# A nanobody against the NYN domain-containing protein of Helicobacter bilis

The surface this nanobody covers on its target, an NYN domain-containing protein from Helicobacter bilis, is mostly helical. A methionine, a leucine and a tyrosine offer hydrophobic packing, while nearby glutamates and arginines offer charges and hydrogen bonds.

Target sequence: MAVKRPRVAIVFDSENNAAQTRQRITTSMERVLRHGNVVLKAAFGFASKRLQQTYREYGITNYSRNGRIDTQKNIADMRICKYAKEHYREFDCLVIVSDDNDFTPLLTFLKEKGKRVVVYGTQKVGRMLLCESNEYYELRKVCQ

Starting nanobody: EVQLVESGGGLVQAGGSLRLSCVASGIITDGNALAWYRQPPGNERDWVATIFQRSTNYADSVKGRFTVSRDNAKNTLYLQMNSLEPEDTATYYCWDFRRQIWGQGTLVTVSS

Backbone model:
């Protein structure tokens, strides 16, 4: 009987600085493989056409939108939380690409369901989010 | 220094097939996202297909006609192109997302 590698979901908060460049998406997709087999890849929030093209190239399911006029705050946060709560039985580990403390309750919920939670963020990562995560990676800026 | 070298381009009639190869001078693995792009004459380089782990993704214009694959033992990325059309005429490039390098390209000309 083969030992099964962990199943990993990665979600991108397209409205957050941590997920707003092609380089940060590329780095995230390379690093996520350290956690296991990637079974879910999804992006949420407002994103430029260029960012949406990068999602397509990686097969990241694109729930993001360009030019959205909806003024409600944290729509990406709500959709990410809904997505994770609908799919948590399909993964053992969630990687979230965002600095936003507003995801802290989601991490708590997933840990209560026995899931490993990982944050890919920047130097601006929220302290509560960082402290609740099982693991954190800093996505570095492209050098000039 | 890792280099990518494309081959397999040439002249083909519409409806025909070609298989392109891209050989890397370094090791590639399933975690290495690799892609094909193409540059039609006088136009910008357009994405064609990506392979990452067991997942393949295609531009709408080639879906169902082109198949990307890799042989990690040979450090080679392939593009099988079927049902070729004149609009598929372009220089085809491979791209390594990890190393951020391009190959030199291979020309495909599809005649009607």
């Amino acid at each position: 009987m083969a030992v099964k590698r962990p199943r990993v979901a990665i979600v991108f908060d397209s409205e957050n600085n941590a997920a707003q460049t092609r380089q940060r998406i590329t780095t995230s997709m390379e690093r996520v493989l350290r956690h296991g087999n990637v079974v879910l890849k999804a992006a949420f929030g407002f994103a430029s056409k260029r960012l949406q093209q990068t999602y397509r190239e990686y097969g990241i399911t694109n729930y993001s939108r360009n030019g959205r006029i909806d003024t409600q705050k944290n729509i990406a946060d709500m959709r990410i939380c809904k997505y994770a709560k609908e799919h948590y039985r399909e993964f053992d580990c969630l990687v979230i690409v965002s600095d936003d403390n507003d995801f802290t309750p989601l991490l708590t919920f997933l840990k209560e369901k026995g899931k490993r939670v990982v944050v890919y963020g920047t130097q601006k990562v929220g302290r509560m989010l960082l402290c609740e995560s099982n693991e954190y990676y800093e996505l570095r800026k492209v050098c000039q | 220094e890792v280099q990518l070298v494309e081959s397999g381009g040439g002249l083909v009639q519409a409806g025909g097939s070609l298989r392109l190869s891209c050989v890397a001078s370094g090791i590639i693995t399933d975690g290495n996202a690799l892609a094909w792009y193409r540059q039609p004459p006088g136009n910008e380089r357009d994405w064609v297909a990506t392979i990452f782990q067991r997942s393949t993704n295609y531009a709408d214009s080639v879906k169902g006609r082109f198949t990307v694959s890799r042989d990690n033992a040979k450090n080679t990325l392939y593009l099988q192109m079927n049902s070729l059309e004149p609009e598929d005429t372009a220089t085809y490039y491979c791209w390594d997302f990890r190393r951020q390098i391009w190959g030199q390209g291979t020309l495909v000309t599809v005649s009607s």

Numbering runs sequentially along each chain and follows no antibody scheme. At the start, the binder's CDR2 places Phe52 against target Met29 and Leu33, and its CDR3 pairs Arg98 with target Glu30. Binder Tyr37, Trp47, Thr50 and Phe97 gather around target Glu57.

All structures and binding effects here are computed rather than measured. Each variant is made from the best design so far, called the parent, and compared with it.

## R98K

Does R98K push the predicted affinity up or down?

Result: Up, and this variant becomes the parent.

In CDR3, Lys98 still rests against target Glu30 but lacks arginine's salt bridge. Meanwhile binder Phe52 gains contact with target Tyr58. That extra hydrophobic packing may outweigh the lost pairing, especially as lysine keeps a positive charge near the glutamate.

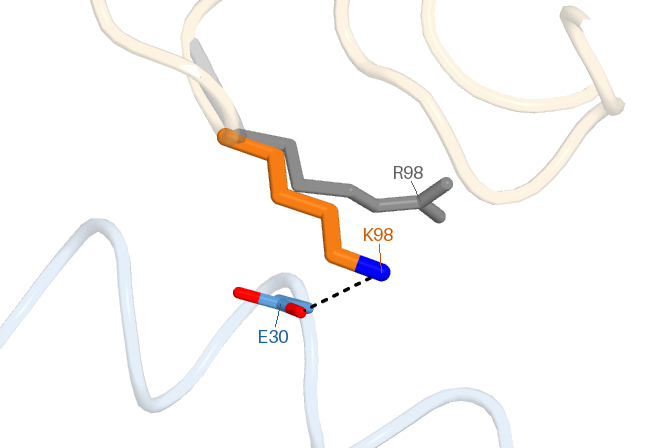
R98K beside target Glu30, with the old side chain in gray, the new one in orange and target residues in blue. Throughout, dashed lines are the polar contacts of just the one model drawn; the text goes by what most predictions agree on, which may be fewer bonds.

## F52V and N57I

How would you characterise the effect of F52V with N57I?

Result: Very unfavourable: predicted binding suffers badly, and the parent stays.

In the parent's CDR2, Phe52 covers target Met29, Leu33 and Tyr58, while Asn57 grazes the target from Arg56 to Gly59. The variant cannot be placed reliably on the target. Valine may be too small for the hydrophobic patch, but either mutation could be responsible.

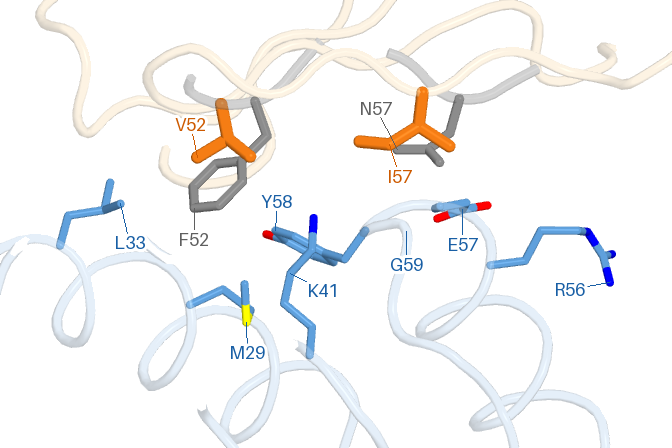
F52V and N57I, with target Met29, Leu33, Lys41 and Arg56 through Gly59.

## T50I and S55G

Is modelled binding lower or higher after T50I and S55G?

Result: Far lower, so neither is kept.

Both sit in CDR2. Thr50 lies against target Glu57 and hydrogen-bonds to its backbone, whereas Ser55 only brushes target Lys41. The variant has no dependable bound arrangement. Isoleucine lacks threonine's hydroxyl, a plausible cost, though glycine could also loosen the loop.

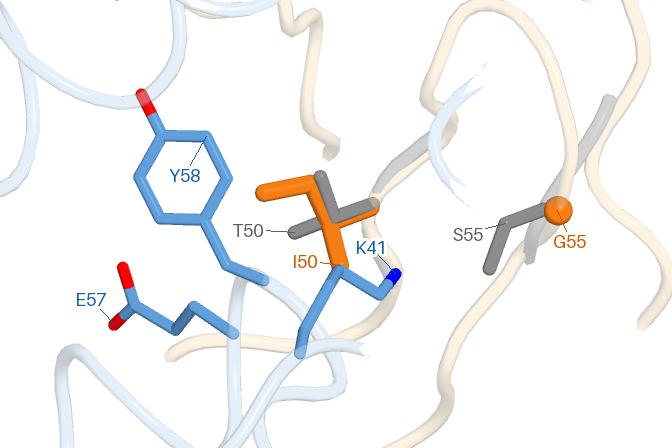
T50I and S55G laid onto the parent's pose, with target Lys41, Glu57 and Tyr58.

## F52I and Q53G

Suppose we introduce F52I and Q53G: what happens to binding?

Result: It is predicted to increase, and both mutations carry forward.

Ile52 keeps phenylalanine's contacts with target Met29, Leu33 and Tyr58 and adds Glu30. Its CDR2 neighbour Gly53 gives up most of glutamine's contact with Leu33. Elsewhere, binder Ala33 now meets target Glu30 and forms a backbone hydrogen bond with it, and binder Phe97 reaches target Arg22. Together, the smaller residues may let the loops settle closer.

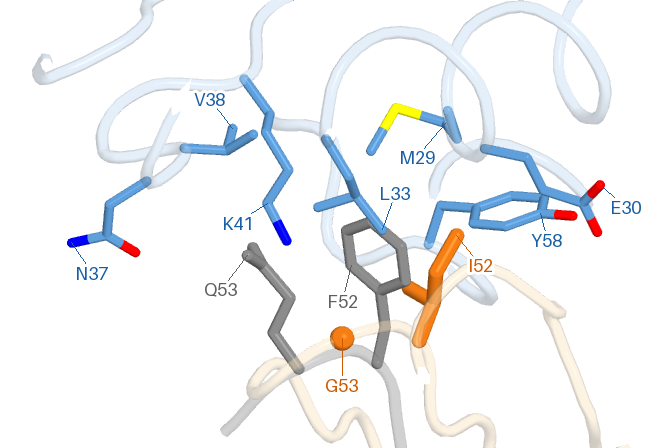
F52I and Q53G among target Met29, Glu30, Leu33, Asn37, Val38, Lys41 and Tyr58.

## G31L and N32P

Are G31L and N32P likely to make the binder stickier?

Result: No, it is predicted to be much less sticky, and the parent stands.

In CDR1, Gly31 and Asn32 skim target Glu30, with Gly31 also close to Leu33. Such light contacts hardly explain why the variant finds no convincing position. Leucine's bulk or proline's rigid backbone may distort the loop just before binder Ala33.

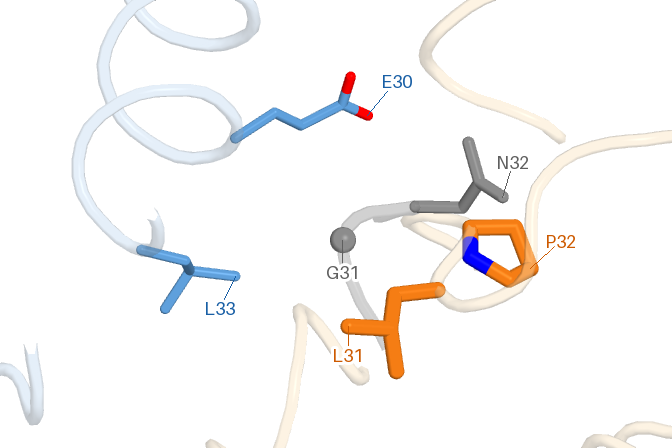
G31L and N32P superimposed on the parent's pose, beside target Glu30 and Leu33.

## G31E and N57H

Which way do G31E and N57H move the computed affinity?

Result: Sharply down, and both are dropped.

The parent's Gly31 lies lightly against target Glu30 and Leu33, and its Asn57 skirts target Lys41 and Arg56 through Gly59. No trustworthy complex emerges for the variant. Histidine may crowd that edge, or glutamate may fit poorly in CDR1, but the pair does not separate these possibilities.

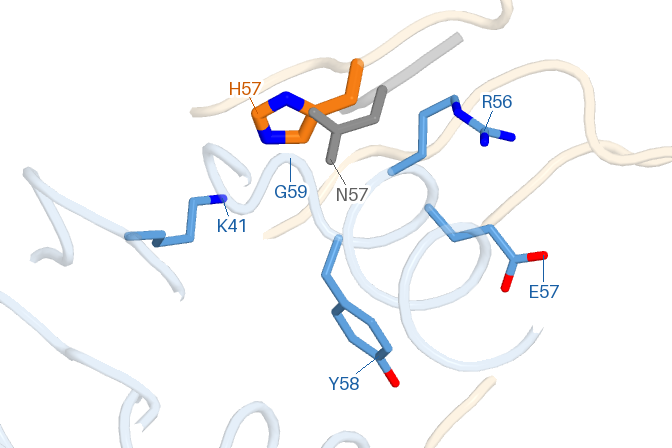
N57H near target Lys41 and Arg56 through Gly59.

## R54E and N57D

What effect would you expect from R54E with N57D?

Result: A strongly unfavourable one for predicted binding, so the parent remains.

Arg54 in CDR2 has no persistent target partner, and Asn57 makes only glancing contacts, including one with target Glu57. The variant's placement is uncertain. Its loop is considerably more negative, and repulsion between binder Asp57 and target Glu57 is one possible cause.

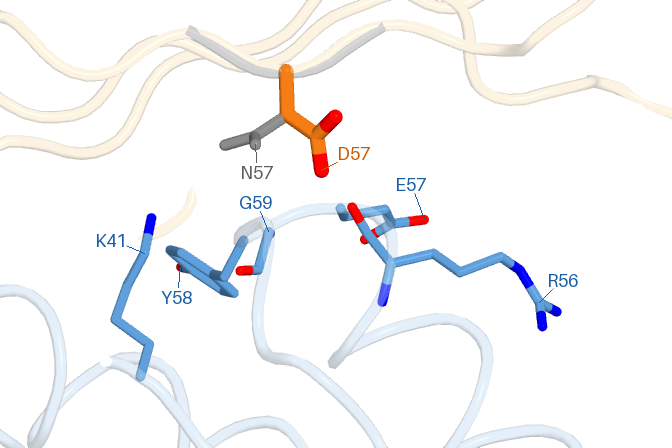
N57D laid onto the parent's pose, with target Lys41 and Arg56 through Gly59.

## K98R and Q100E

After K98R and Q100E, is predicted binding lower or higher?

Result: Higher, making this the new parent.

By now Lys98 only grazes target Thr26 and Glu30. Arginine restores both packing and the salt bridge with Glu30. Position 100, also in CDR3, holds no stable contact as either glutamine or glutamate. The salt bridge is a tempting explanation, but lysine did better in the starting background, and Glu100 may contribute.

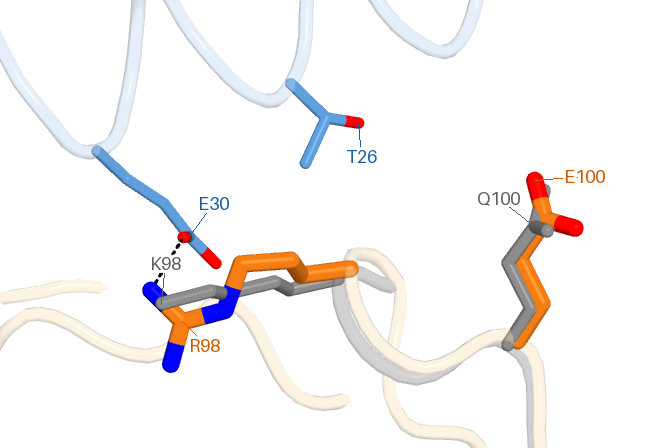
K98R and Q100E, with target Thr26 and Glu30.

## F97G

What happens to binding if we introduce F97G?

Result: Predicted binding stays about where it is, and the parent is retained.

Phe97 in CDR3 presses against target Arg22, Thr26, Glu57 and Tyr58, whereas glycine merely brushes Thr26 and Glu30. Other binder residues adjust: Trp95 meets target Arg22, Asn57 meets target Glu57, and Thr50 shifts its packing from Glu57 to Tyr58. These contacts seem to compensate for the missing ring.

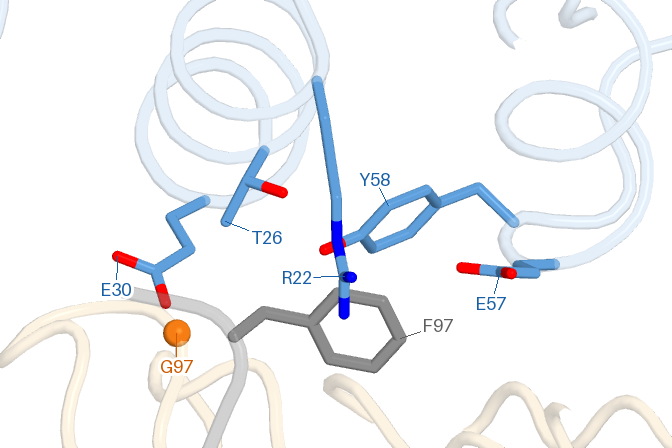
F97G with target Arg22, Thr26, Glu30, Glu57 and Tyr58.

## I52Y and R98K

Would I52Y and R98K make the binder stickier?

Result: No, it is expected to be less sticky, and neither is kept.

Tyr52 hydrogen-bonds to the backbone of target Met29 and retains the hydrophobic contacts, but loses isoleucine's contact with Glu30. Lys98 touches Glu30 without a salt bridge. Binder Ala33 also lets go of Glu30, and Phe97 of target Thr26. The new hydrogen bond apparently cannot repay this loosening, which could stem from either mutation.

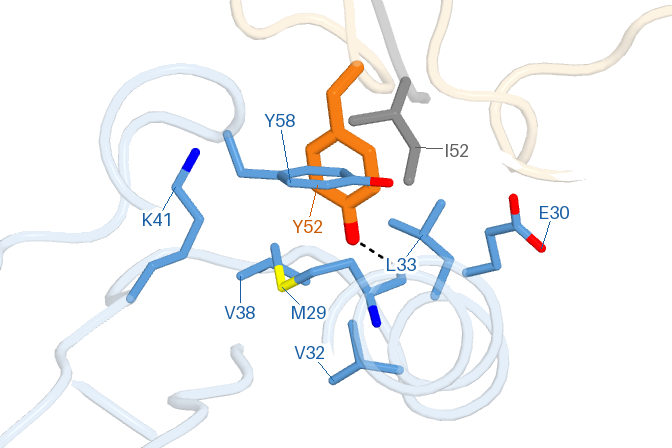
I52Y among target Met29, Glu30, Val32, Leu33, Val38, Lys41 and Tyr58.

## R98V

In your opinion, does R98V send affinity up or down?

Result: Far down in the prediction, so Arg98 stays.

Valine still touches target Glu30 but cannot form a salt bridge. Lysine also lacked that bridge and once improved the design, so the broader need is probably a long, positively charged side chain near this glutamate.

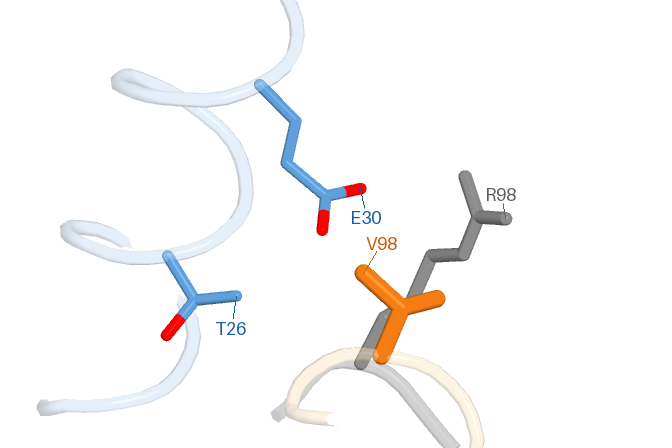
R98V beside target Thr26 and Glu30.

## G31D, R54D and F97G

How would you describe the combined effect of G31D, R54D and F97G?

Result: Favourable: modelled binding improves, and all three enter the parent.

Asp31 packs against target Leu33, which glycine only grazed. Asp54 has no lasting contact, where arginine brushed target Asn37. Gly97 again sheds the ring's contacts, with the same adjustments by binder Thr50, Asn57 and Trp95. Since F97G alone was neutral on this parent, the gain probably involves one or both aspartates, perhaps in concert with it.

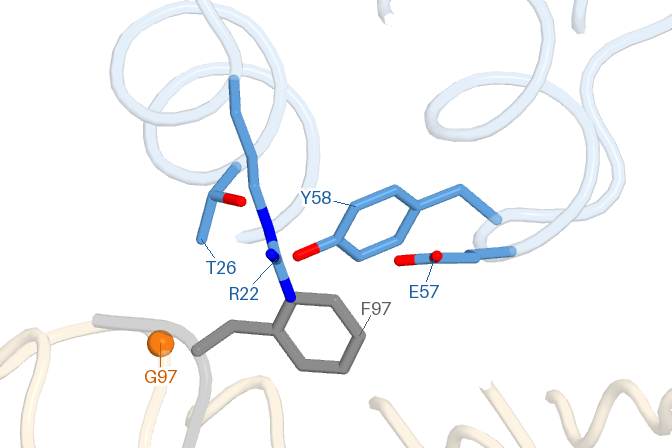
F97G with target Arg22, Thr26, Glu57 and Tyr58.

## D31S and I52S

Do D31S and I52S leave computed binding lower or higher?

Result: Much lower, and the parent is unchanged.

Binder Asp31 and Ile52 both rest on target Leu33, and Ile52 also meets Met29, Glu30 and Tyr58. With two serines, no reliable binding position appears. Small polar side chains probably leave the hydrophobic patch poorly covered.

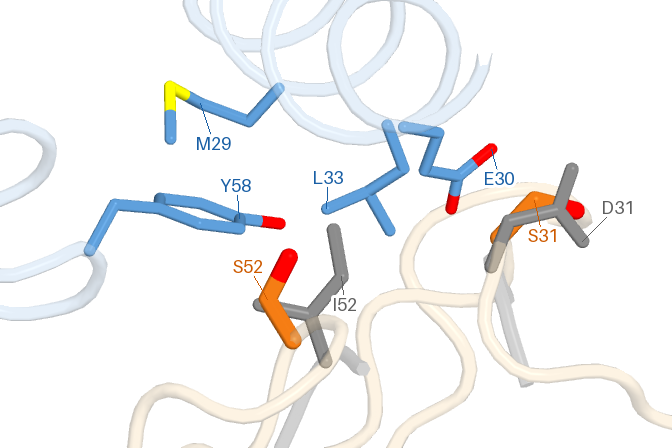
I52S and D31S, with target Met29, Glu30, Leu33 and Tyr58.

## N32T and S55T

If N32T and S55T go in together, what happens to binding?

Result: It decreases in the prediction, so both are set aside.

Before and after, binder position 32 makes only faint contact with target Glu30, as position 55 does with target Lys41. The contacts do not explain the loss.

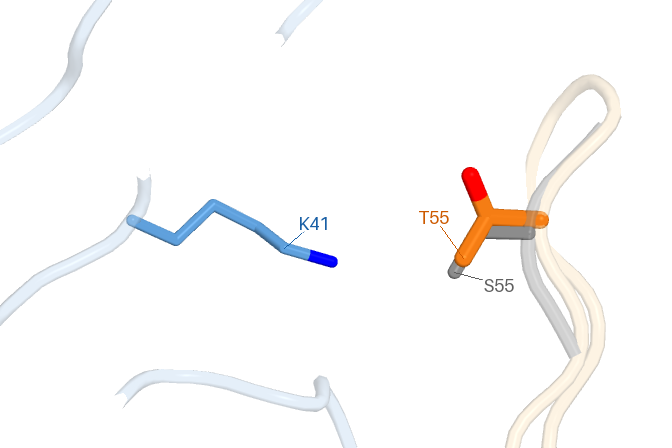
S55T beside target Lys41.

## T50N

Is T50N likely to give a stickier binder?

Result: No, a far less sticky one is predicted, and Thr50 stays.

Asparagine preserves the hydrogen bond to the backbone of target Glu57 but loses the packing against Tyr58. The bond alone therefore seems insufficient. Threonine offers both a hydroxyl and a methyl group in little space, a combination that neither asparagine nor the earlier isoleucine supplies.

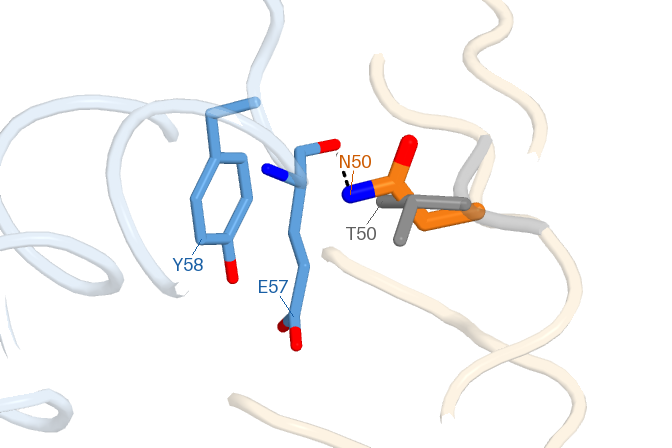
T50N beside target Glu57 and Tyr58.

## T50P and I52E

Do T50P and I52E raise or lower the expected affinity?

Result: They lower it greatly, and the parent stands.

In the parent, Thr50 engages target Glu57 and Tyr58, and Ile52 spans target Met29, Glu30, Leu33 and Tyr58. The variant has no credible docked position. Proline removes the hydroxyl and may strain the backbone, while glutamate brings negative charge to a hydrophobic patch beside Glu30. Either could be costly.

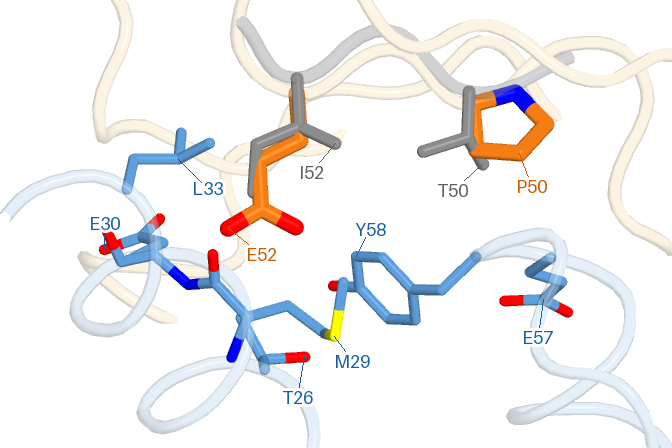
I52E and T50P laid onto the parent's pose, with target Thr26, Met29, Glu30, Leu33, Glu57 and Tyr58.

## What this target wants from a binder

The best design is the variant that added G31D, R54D and F97G to the earlier F52I, Q53G and Q100E, with arginine restored at position 98. Its predicted binding is far better than the starting nanobody's, and its interface is modelled with confidence.

Final nanobody: EVQLVESGGGLVQAGGSLRLSCVASGIITDDNALAWYRQPPGNERDWVATIIGDSTNYADSVKGRFTVSRDNAKNTLYLQMNSLEPEDTATYYCWDGRREIWGQGTLVTVSS

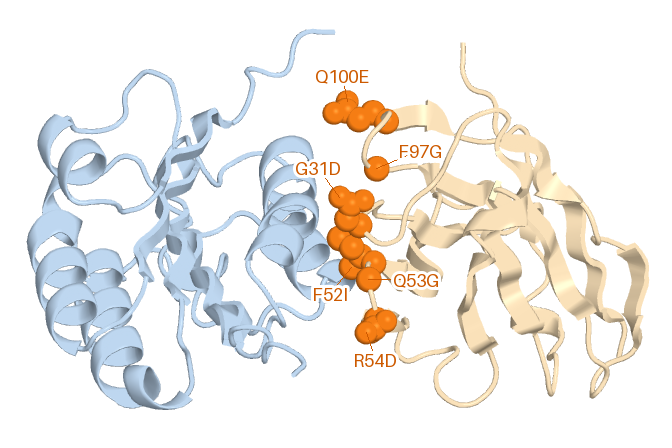
The whole final complex, with the target in pale blue, the binder in pale orange and side chains that differ from the start as orange spheres.

The predictions favour a substantial hydrophobic side chain at binder position 52, here isoleucine, over target Met29, Leu33 and Tyr58, with binder Asp31 also covering Leu33. At target Glu30, they favour a long positive side chain at binder position 98, here arginine, supported by a backbone hydrogen bond from Ala33. At target Glu57 and Tyr58, they favour the compact Thr50, which both bonds and packs.

Around this core, framework Tyr37 hydrogen-bonds to target Arg22 and Glu57, binder Trp47 lies against target Arg56 and Glu57, and binder Trp95 meets Arg22, though none of the three is tested by mutation. Binder Glu100, initially without a partner, hydrogen-bonds to target Gln23 in the final model. The ring at binder position 97 appears dispensable.

The clearest things to avoid, on these predictions, are valine at binder position 98 and asparagine at 50. Paired mutations also argue, less directly, against small or charged residues at 52, proline at 32 or 50, and replacing the binder's Asn57.